# Side-chain replacements in a minibinder against an archaeal PadR domain

The target is the PadR N-terminal domain-containing transcription regulator from a Thermoprotei archaeon.

Target sequence: MVAMVKPREMLRILVLSVIATGEAHGYEVRNRISQLTEEQVKLSPGILYPLLLILRREGLIEVVKEYKEGRRKKVYRLTLKGREYLTPRLPIVVRTLRRVADFLERVHELLEEGESAEAAYREILLHEREVLLDLKKRIERRIEAIDQLVSGEE

The site is mostly helical. One target helix presents G46, I47, Y49, P50, L51, L53 and I54, a largely nonpolar stretch that leads into the charged R56, R57 and E58. Target R8, L11 and R12 lie in another helical segment, with S44 in a loop and K74 on a strand.

The starting design is a 73-residue minibinder that meets this surface with its first and third helices.

Starting sequence: NEEMDFLFAKLEALMYAPFNDENIERYRELAREMERFLREAGDGELSDEEREFVEEAIAYIEIAIEAYENGDQ

Modelled complex:
């Protein structure tokens, strides 16, 4: 898979995902992102609007309505190409965010409980082990799928 | 269009760059490149949609430059 999780890519995925949940003006996209993050993420108009222009030029979103009285009042919709862009990338982004959140939660618990460094480190290693086992399971499923395709068995 | 792809890649890089004197000058340079691109394109070489994308990009750049000059003091 080509999808590498970079901060810029995560923002693109977030904006596209918000638009995927329903047609939206740029200001609605901004507001929905702010609401999702309990006001902790402020997406400036200076980033959002050129990003919308870039996504539109790439064919990932399209303008479905434009109000003549306001040049900034474009309503956006996800295109078929946008959906095809999101589909393989969303699971990767979700797994990455989940891993980071789990790690941060373990760090938070360590700091609150005052547990020994050894005990806390053990919990971090056990969490990493579970992540690796899940990855191994997914790899094995993919290999099995490939084996079935090349063997001609149905 | 390869030249448009290059211009928009520059825009994307700059939109994530820190707002400072150096990067604002790069915004000015990019706007000039986009304006030249529009001037040098003959009638019919660009679709209406392609022309609109570049014109909107120039408008955004001008707004960003003005915001920096008025608000980053």

Every structure and outcome here is an in silico prediction, and none comes from an experiment. Each variant is built on the current lead, meaning the best design so far, and compared with it. Replacements always refer to the binder.

## Y16V

The binder bearing Y16V is predicted to underperform the current lead, which at this point is the starting design. Y16, on helix 1, rests against target R8 and L11. With valine there, the model cannot place the binder reliably, so there are no new contacts to inspect.

A tyrosine ring offers a broad face to both a leucine and the long stem of an arginine. Valine is hydrophobic too, but probably too short to cover them. Y16 stays.

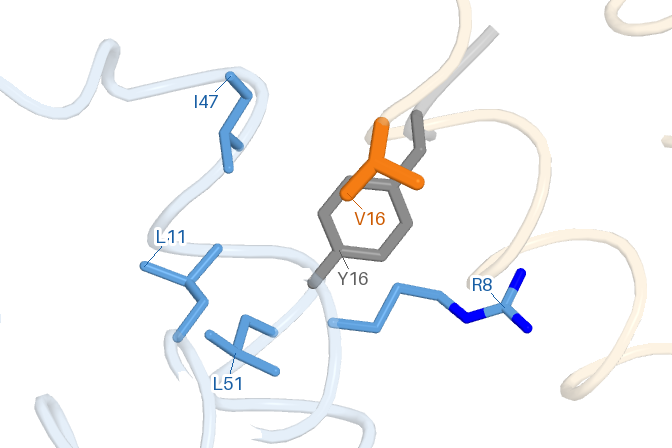
Y16V beside target R8, L11, I47 and L51, with the old side chain in gray, the new one in orange and target residues in blue. Dashes in these pictures mark polar contacts in a single prediction; the text follows the consensus of the predictions, so the two can differ.

## M15I

For predicted binding to the target, M15I is beneficial. M15, also on helix 1, lies against target I47, P50 and L51. Isoleucine keeps P50 and L51, though it does not engage I47 in this model. Elsewhere, binder L11 now meets target I54, and binder E12 forms a salt bridge with target R12.

Isoleucine is shorter and less flexible than methionine while remaining nonpolar. It may let the helix settle in a way that helps its neighbors, which would put part of the gain outside position 15. M15I is carried forward.

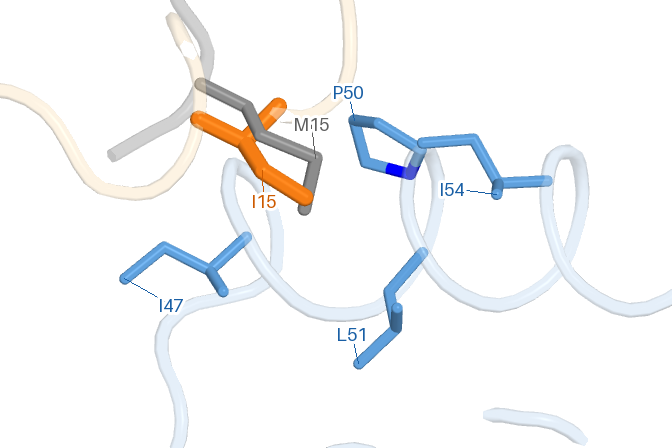
M15I with target I47, P50, L51 and I54.

## A57Q

Judged against the current lead, the A57Q variant's predicted hold on the target is far looser. Binder A57, on helix 3, only grazes target L53, and the glutamine variant yields no dependable model of the complex.

A residue that makes little contact can still occupy a tight space. The likely problem is that a longer, polar side chain has nowhere to go next to that leucine, though this cannot be checked without a trustworthy pose. The lead keeps its alanine.

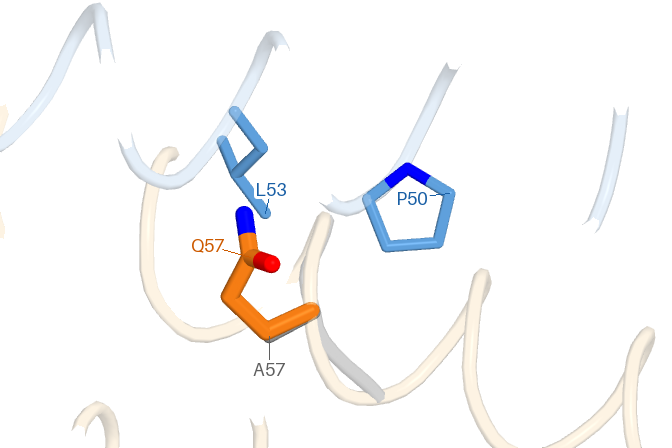
A57Q near target P50 and L53, with the variant laid onto the earlier design's pose.

## F8L/F53N

Against the target, the F8L/F53N variant is predicted to perform far worse than the current lead. Binder F8, from helix 1, contacts target L53 and R57. Binder F53, from helix 3, covers those same residues plus target R56. After the replacements, the binder's placement is uncertain.

The two rings converge on one patch, so shrinking one and making the other small and polar plausibly removes much of its nonpolar cover. This variant cannot apportion the loss between them, and neither replacement is kept.

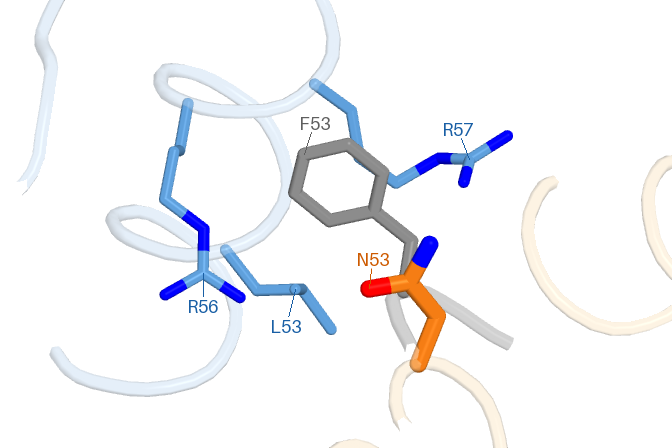
F53N with target L53, R56 and R57.

## M4I/Y16N

With M4I/Y16N, predicted affinity is diminished versus the current lead. On helix 1, isoleucine at position 4 leans on target R57 just as methionine does. Asparagine at 16 still reaches target R8 but gives up target L11. New contacts from binder L11 to target P50 and from binder A64 to target G46 do not rescue the design.

Losing the ring at 16 is a reasonable suspect, given Y16V, but M4I may contribute as well. Both are dropped.

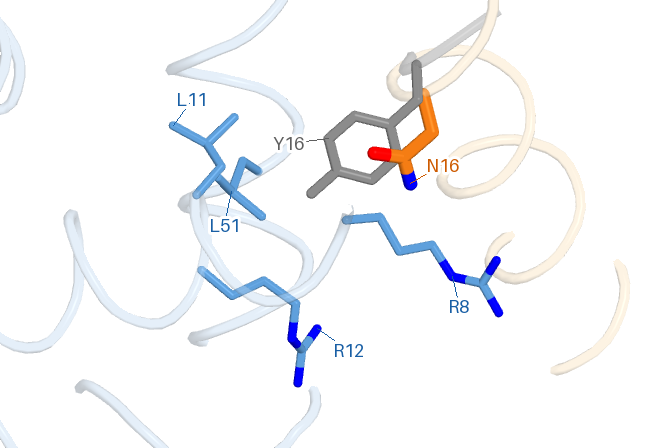
Y16N with target R8, L11, R12 and L51.

## D5H/Q73R

The expectation for D5H/Q73R is that it weakens binding. D5, on helix 1, forms a salt bridge with target R57. Histidine can still hydrogen-bond to that arginine and lie against it, but it is usually uncharged, so the ion pair goes. Position 73, at the binder's C-terminus, has no persistent target contact as either glutamine or arginine.

Both replacements make the binder less negative, which may suit an arginine-rich site poorly. The lost salt bridge is the most direct explanation, although it is not tested alone. The lead is unchanged.

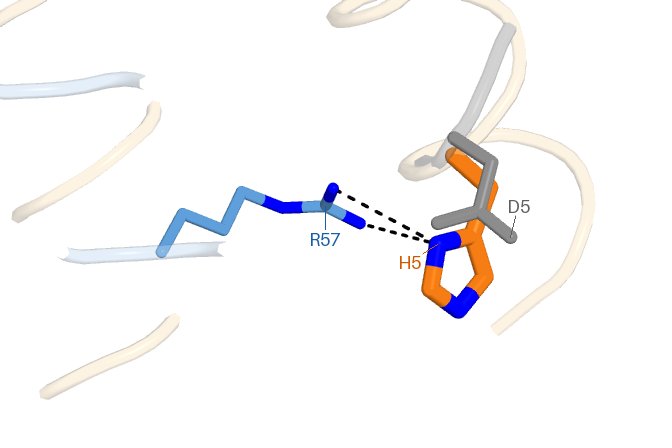
D5H with target R57.

## E2A/Y60L

The binder bearing E2A/Y60L outperforms the current lead in the prediction. Position 2, near the start of helix 1, makes no lasting target contact before or after. On helix 3, Y60 has by now come to lie against target Y49, P50 and L53, and leucine keeps the same partners.

The contacts therefore do not explain the gain. Leucine favors helices and may fit this nonpolar surface more neatly, but an indirect effect of E2A is also possible. Both replacements enter the lead.

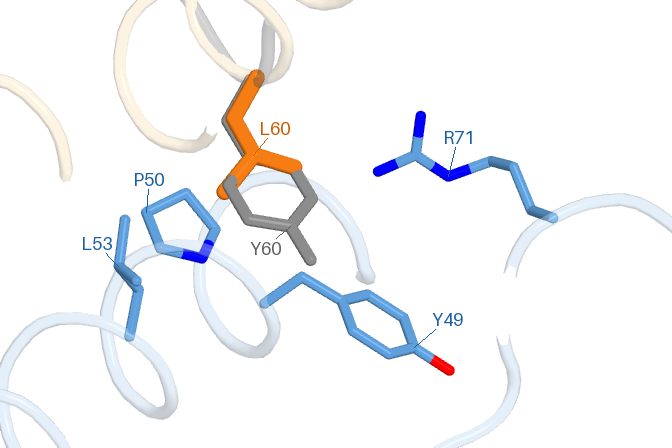
Y60L with target Y49, P50, L53 and R71.

## F53M

For computed binding to the target, F53M is about neutral. Methionine takes over the phenylalanine's contacts with target L53, R56 and R57. Around it, the backbone of binder N1 gains a hydrogen bond to target R57, binder F8 reaches target I54, and binder E49 pairs with target R56. Meanwhile, binder L60 loses touch with target L53.

It seems that a long, flexible nonpolar side chain can stand in for the ring here. The extra contacts bring no clear net gain, so the lead retains F53.

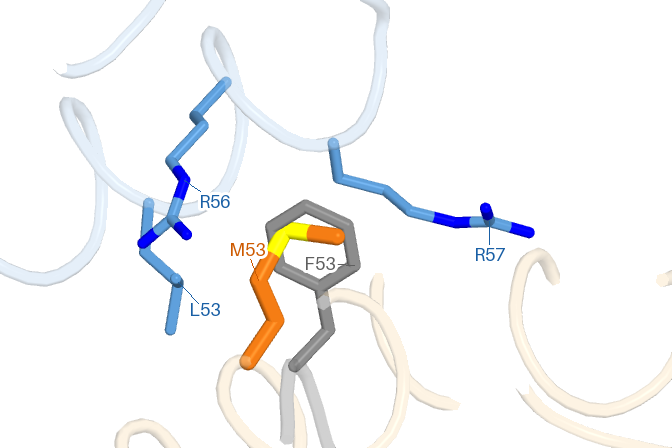
F53M with target L53, R56 and R57.

## F53E/L60Y

Compared with the current lead, the F53E/L60Y variant has a much looser modelled grip on the target. Glutamate at 53 still touches target L53 and R57 and adds a salt bridge to R57, but it loses target R56. Tyrosine returns to position 60 with the same partners as leucine: target Y49, P50 and L53.

An acid near arginines looks attractive, yet here it also puts a charge beside a leucine in place of a nonpolar ring. That cost may outweigh the salt bridge. The reversal at 60 could share the blame, and neither change is adopted.

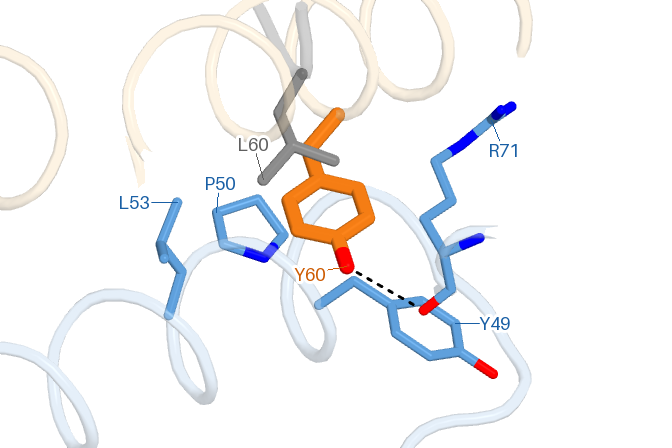
L60Y with target Y49, P50, L53 and R71.

## E12L/F53Y

The E12L/F53Y variant is computed to perform far worse against the target than the current lead. Binder E12, on helix 1, touches target I54 and forms a salt bridge with target R12, while sitting close to the like-charged target E58. Leucine keeps the I54 contact and removes the repulsion, but sacrifices the salt bridge. Tyrosine at 53 retains target L53, R56 and R57.

The ion pair may be worth more than relief from E58, or the added hydroxyl at 53 may be hard to accommodate. The two effects cannot be separated, and E12 and F53 both stay.

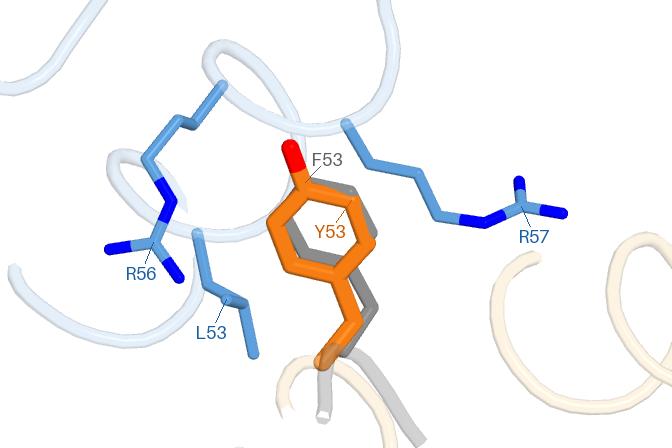
F53Y with target L53, R56 and R57.

## A64N

With A64N, predicted affinity is improved over the current lead. A64, farther along helix 3, has no consistent contact with the target. Asparagine reaches target G46, rests against it and hydrogen-bonds to its backbone.

Glycine has no side chain to shield its main chain, so a short amide is a natural partner. This replacement is made alone, and the new hydrogen bond is a plausible source of the gain. A64N joins the lead.

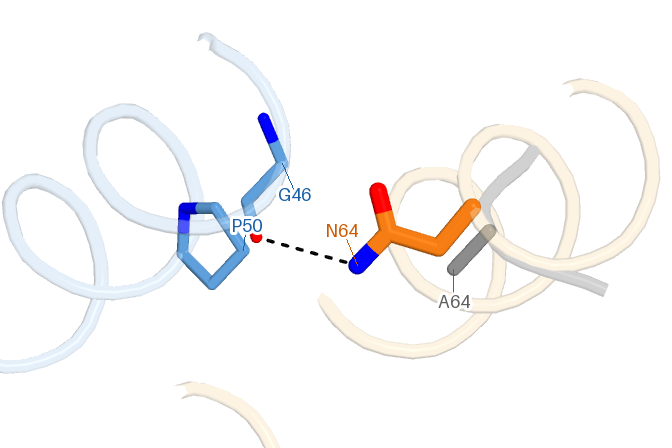
A64N with target G46 and P50.

## F8M

F8M is expected to weaken binding. Phenylalanine sits against target L53 and R57, whereas methionine loses L53 and only brushes target I54 and R57.

Compare binder position 53, where the same exchange preserves the contacts and makes little difference. At position 8, a broad, rigid ring appears necessary to span the leucine and the arginine. F8 is retained.

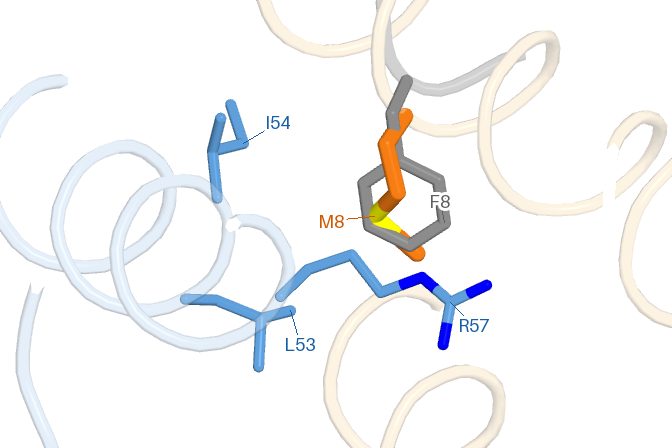
F8M with target L53, I54 and R57.

## F8L/N64Y

The binder bearing F8L/N64Y is predicted to fall far short of the current lead. Leucine at 8 keeps target R57 but, like methionine, loses target L53. Tyrosine at 64 still lies against target G46, without the backbone hydrogen bond. Binder L11 also loses target I54, and binder E52 comes close to the like-charged target E66.

Each replacement removes an interaction that a single-change variant suggests is useful, so both may contribute. Neither is carried forward.

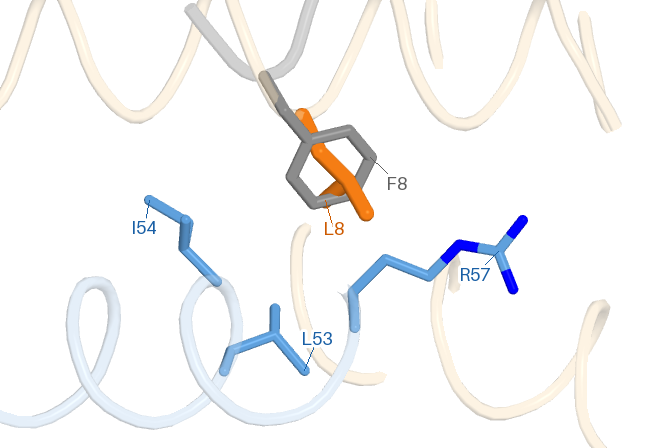
F8L with target L53, I54 and R57.

## A41V/A57G

As far as predicted binding goes, A41V/A57G is roughly neutral. Position 41 is in a binder loop and has no regular target contact with either side chain. Glycine at 57 skims target L53, much as alanine does.

Together with A57Q, this suggests that position 57 needs to be small more than it needs alanine's methyl group, although A41V could mask a modest effect. The lead stays as it is.

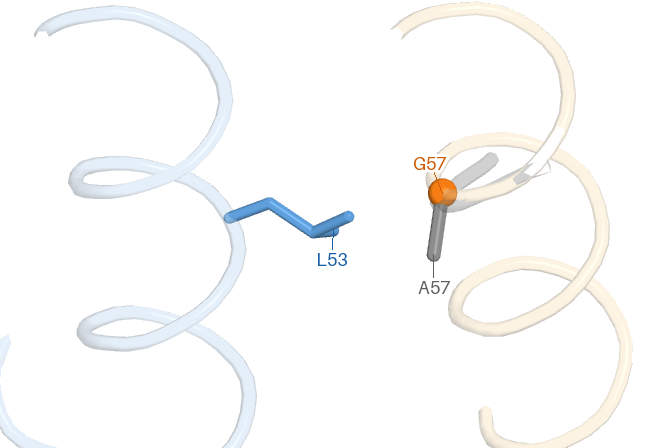
A57G with target L53.

## E62H

Judged against the current lead, the E62H variant's computed hold is neither appreciably firmer nor looser. Position 62 is on helix 3, but neither glutamate nor histidine engages the target in a sustained way. Belonging to a binding helix does not make a residue part of the interface. E62 remains.

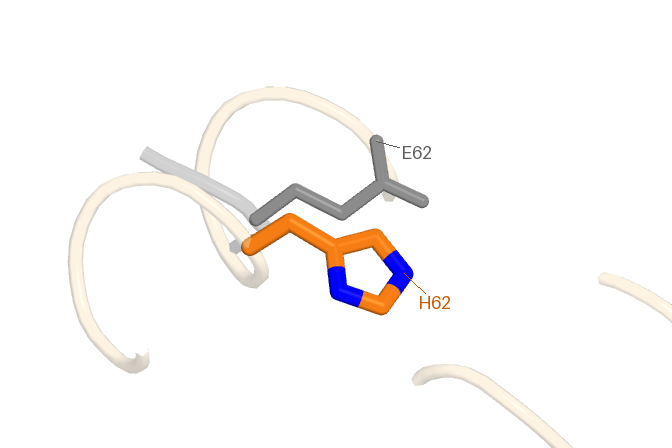
E62H, with no target residue close enough to be drawn.

## E55Q

Against the target, the E55Q variant is predicted to perform about on par with the current lead. This helix 3 position also stays clear of the target before and after. As with E62H, removing a negative charge that has no target partner seems to matter little. The replacement is not taken up.

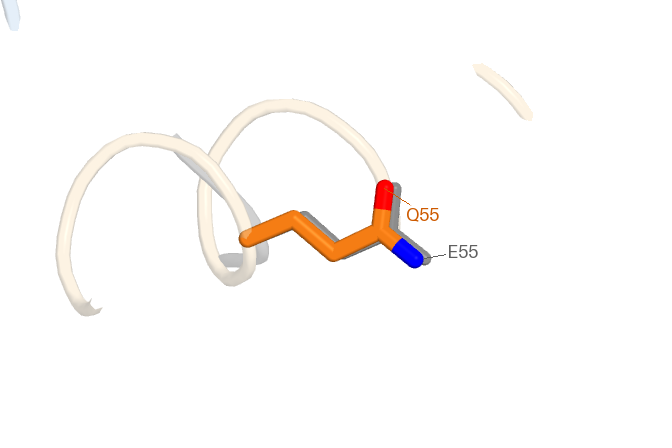
E55Q, with no target residue near enough to be shown.

## Y16D/F53A

With Y16D/F53A, modelled affinity is sharply diminished versus the current lead. The lead's Y16 covers target R8 and L11, and its F53 covers target L53, R56 and R57. With both rings gone, no reliable binding arrangement emerges.

Aspartate could in principle pair with target R8, but it offers little to the neighboring leucine, and alanine is probably too short to fill the space at 53. Their separate effects are unknown, and both are discarded.

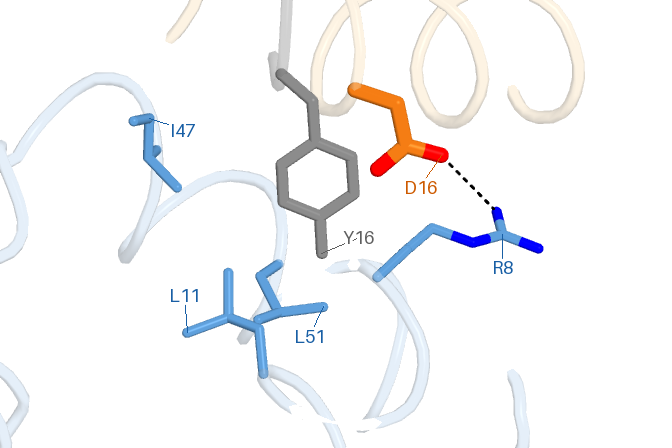
Y16D with target R8, L11, I47 and L51.

## The final design

The best design overall carries E2A/M15I/Y60L/A64N. It is predicted to bind far better than the starting design, and its interface is modelled with confidence.

Final sequence: NAEMDFLFAKLEALIYAPFNDENIERYRELAREMERFLREAGDGELSDEEREFVEEAIALIEINIEAYENGDQ

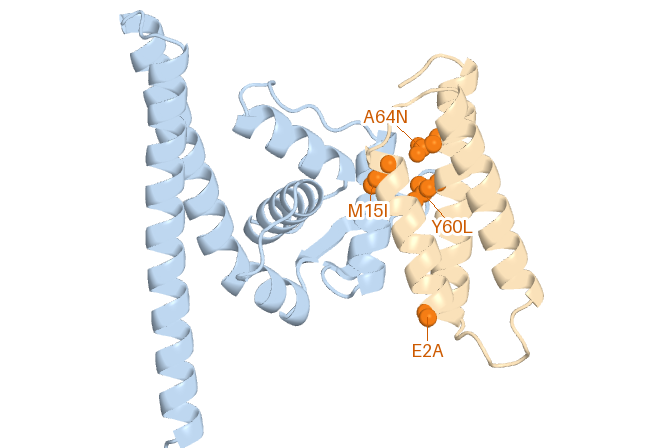
The whole final complex, with the target in pale blue, the binder in pale orange and the side chains that differ from the start as orange spheres.

## What this target wants from a binder

The predictions favor nonpolar cover along the target helix from I47 to I54, extending onto the R56 and R57 side chains. Binder F8 and F53 share the patch around target L53 and R57. Position 8 does best with its ring, while position 53 also accepts methionine. Isoleucine is preferred to methionine at 15, where it meets target I47, P50 and L51 in the final model. Binder L60, adopted together with E2A, covers target Y49, P50 and L53, and binder M4 and L11 add contact with target R57 and I54 respectively. At 16, tyrosine is the favored partner for target R8 and L11.

Around this core, the favored design gives polar groups specific partners. Binder D5 pairs with target R57, binder E12 with target R12, and binder E56 with target R56 and K74, although none of these acids is tested alone. Asparagine at 64 hydrogen-bonds to the backbone of target G46.

The predictions argue against bulk at binder position 57, where alanine or glycine fits, and against smaller side chains at 8 and 16. Variants with a polar or very small residue at 53, or without the acid at 5 or 12, also fare worse, always in combination with another replacement. Changes at 41, 55 and 62, away from the target, offer little predicted benefit.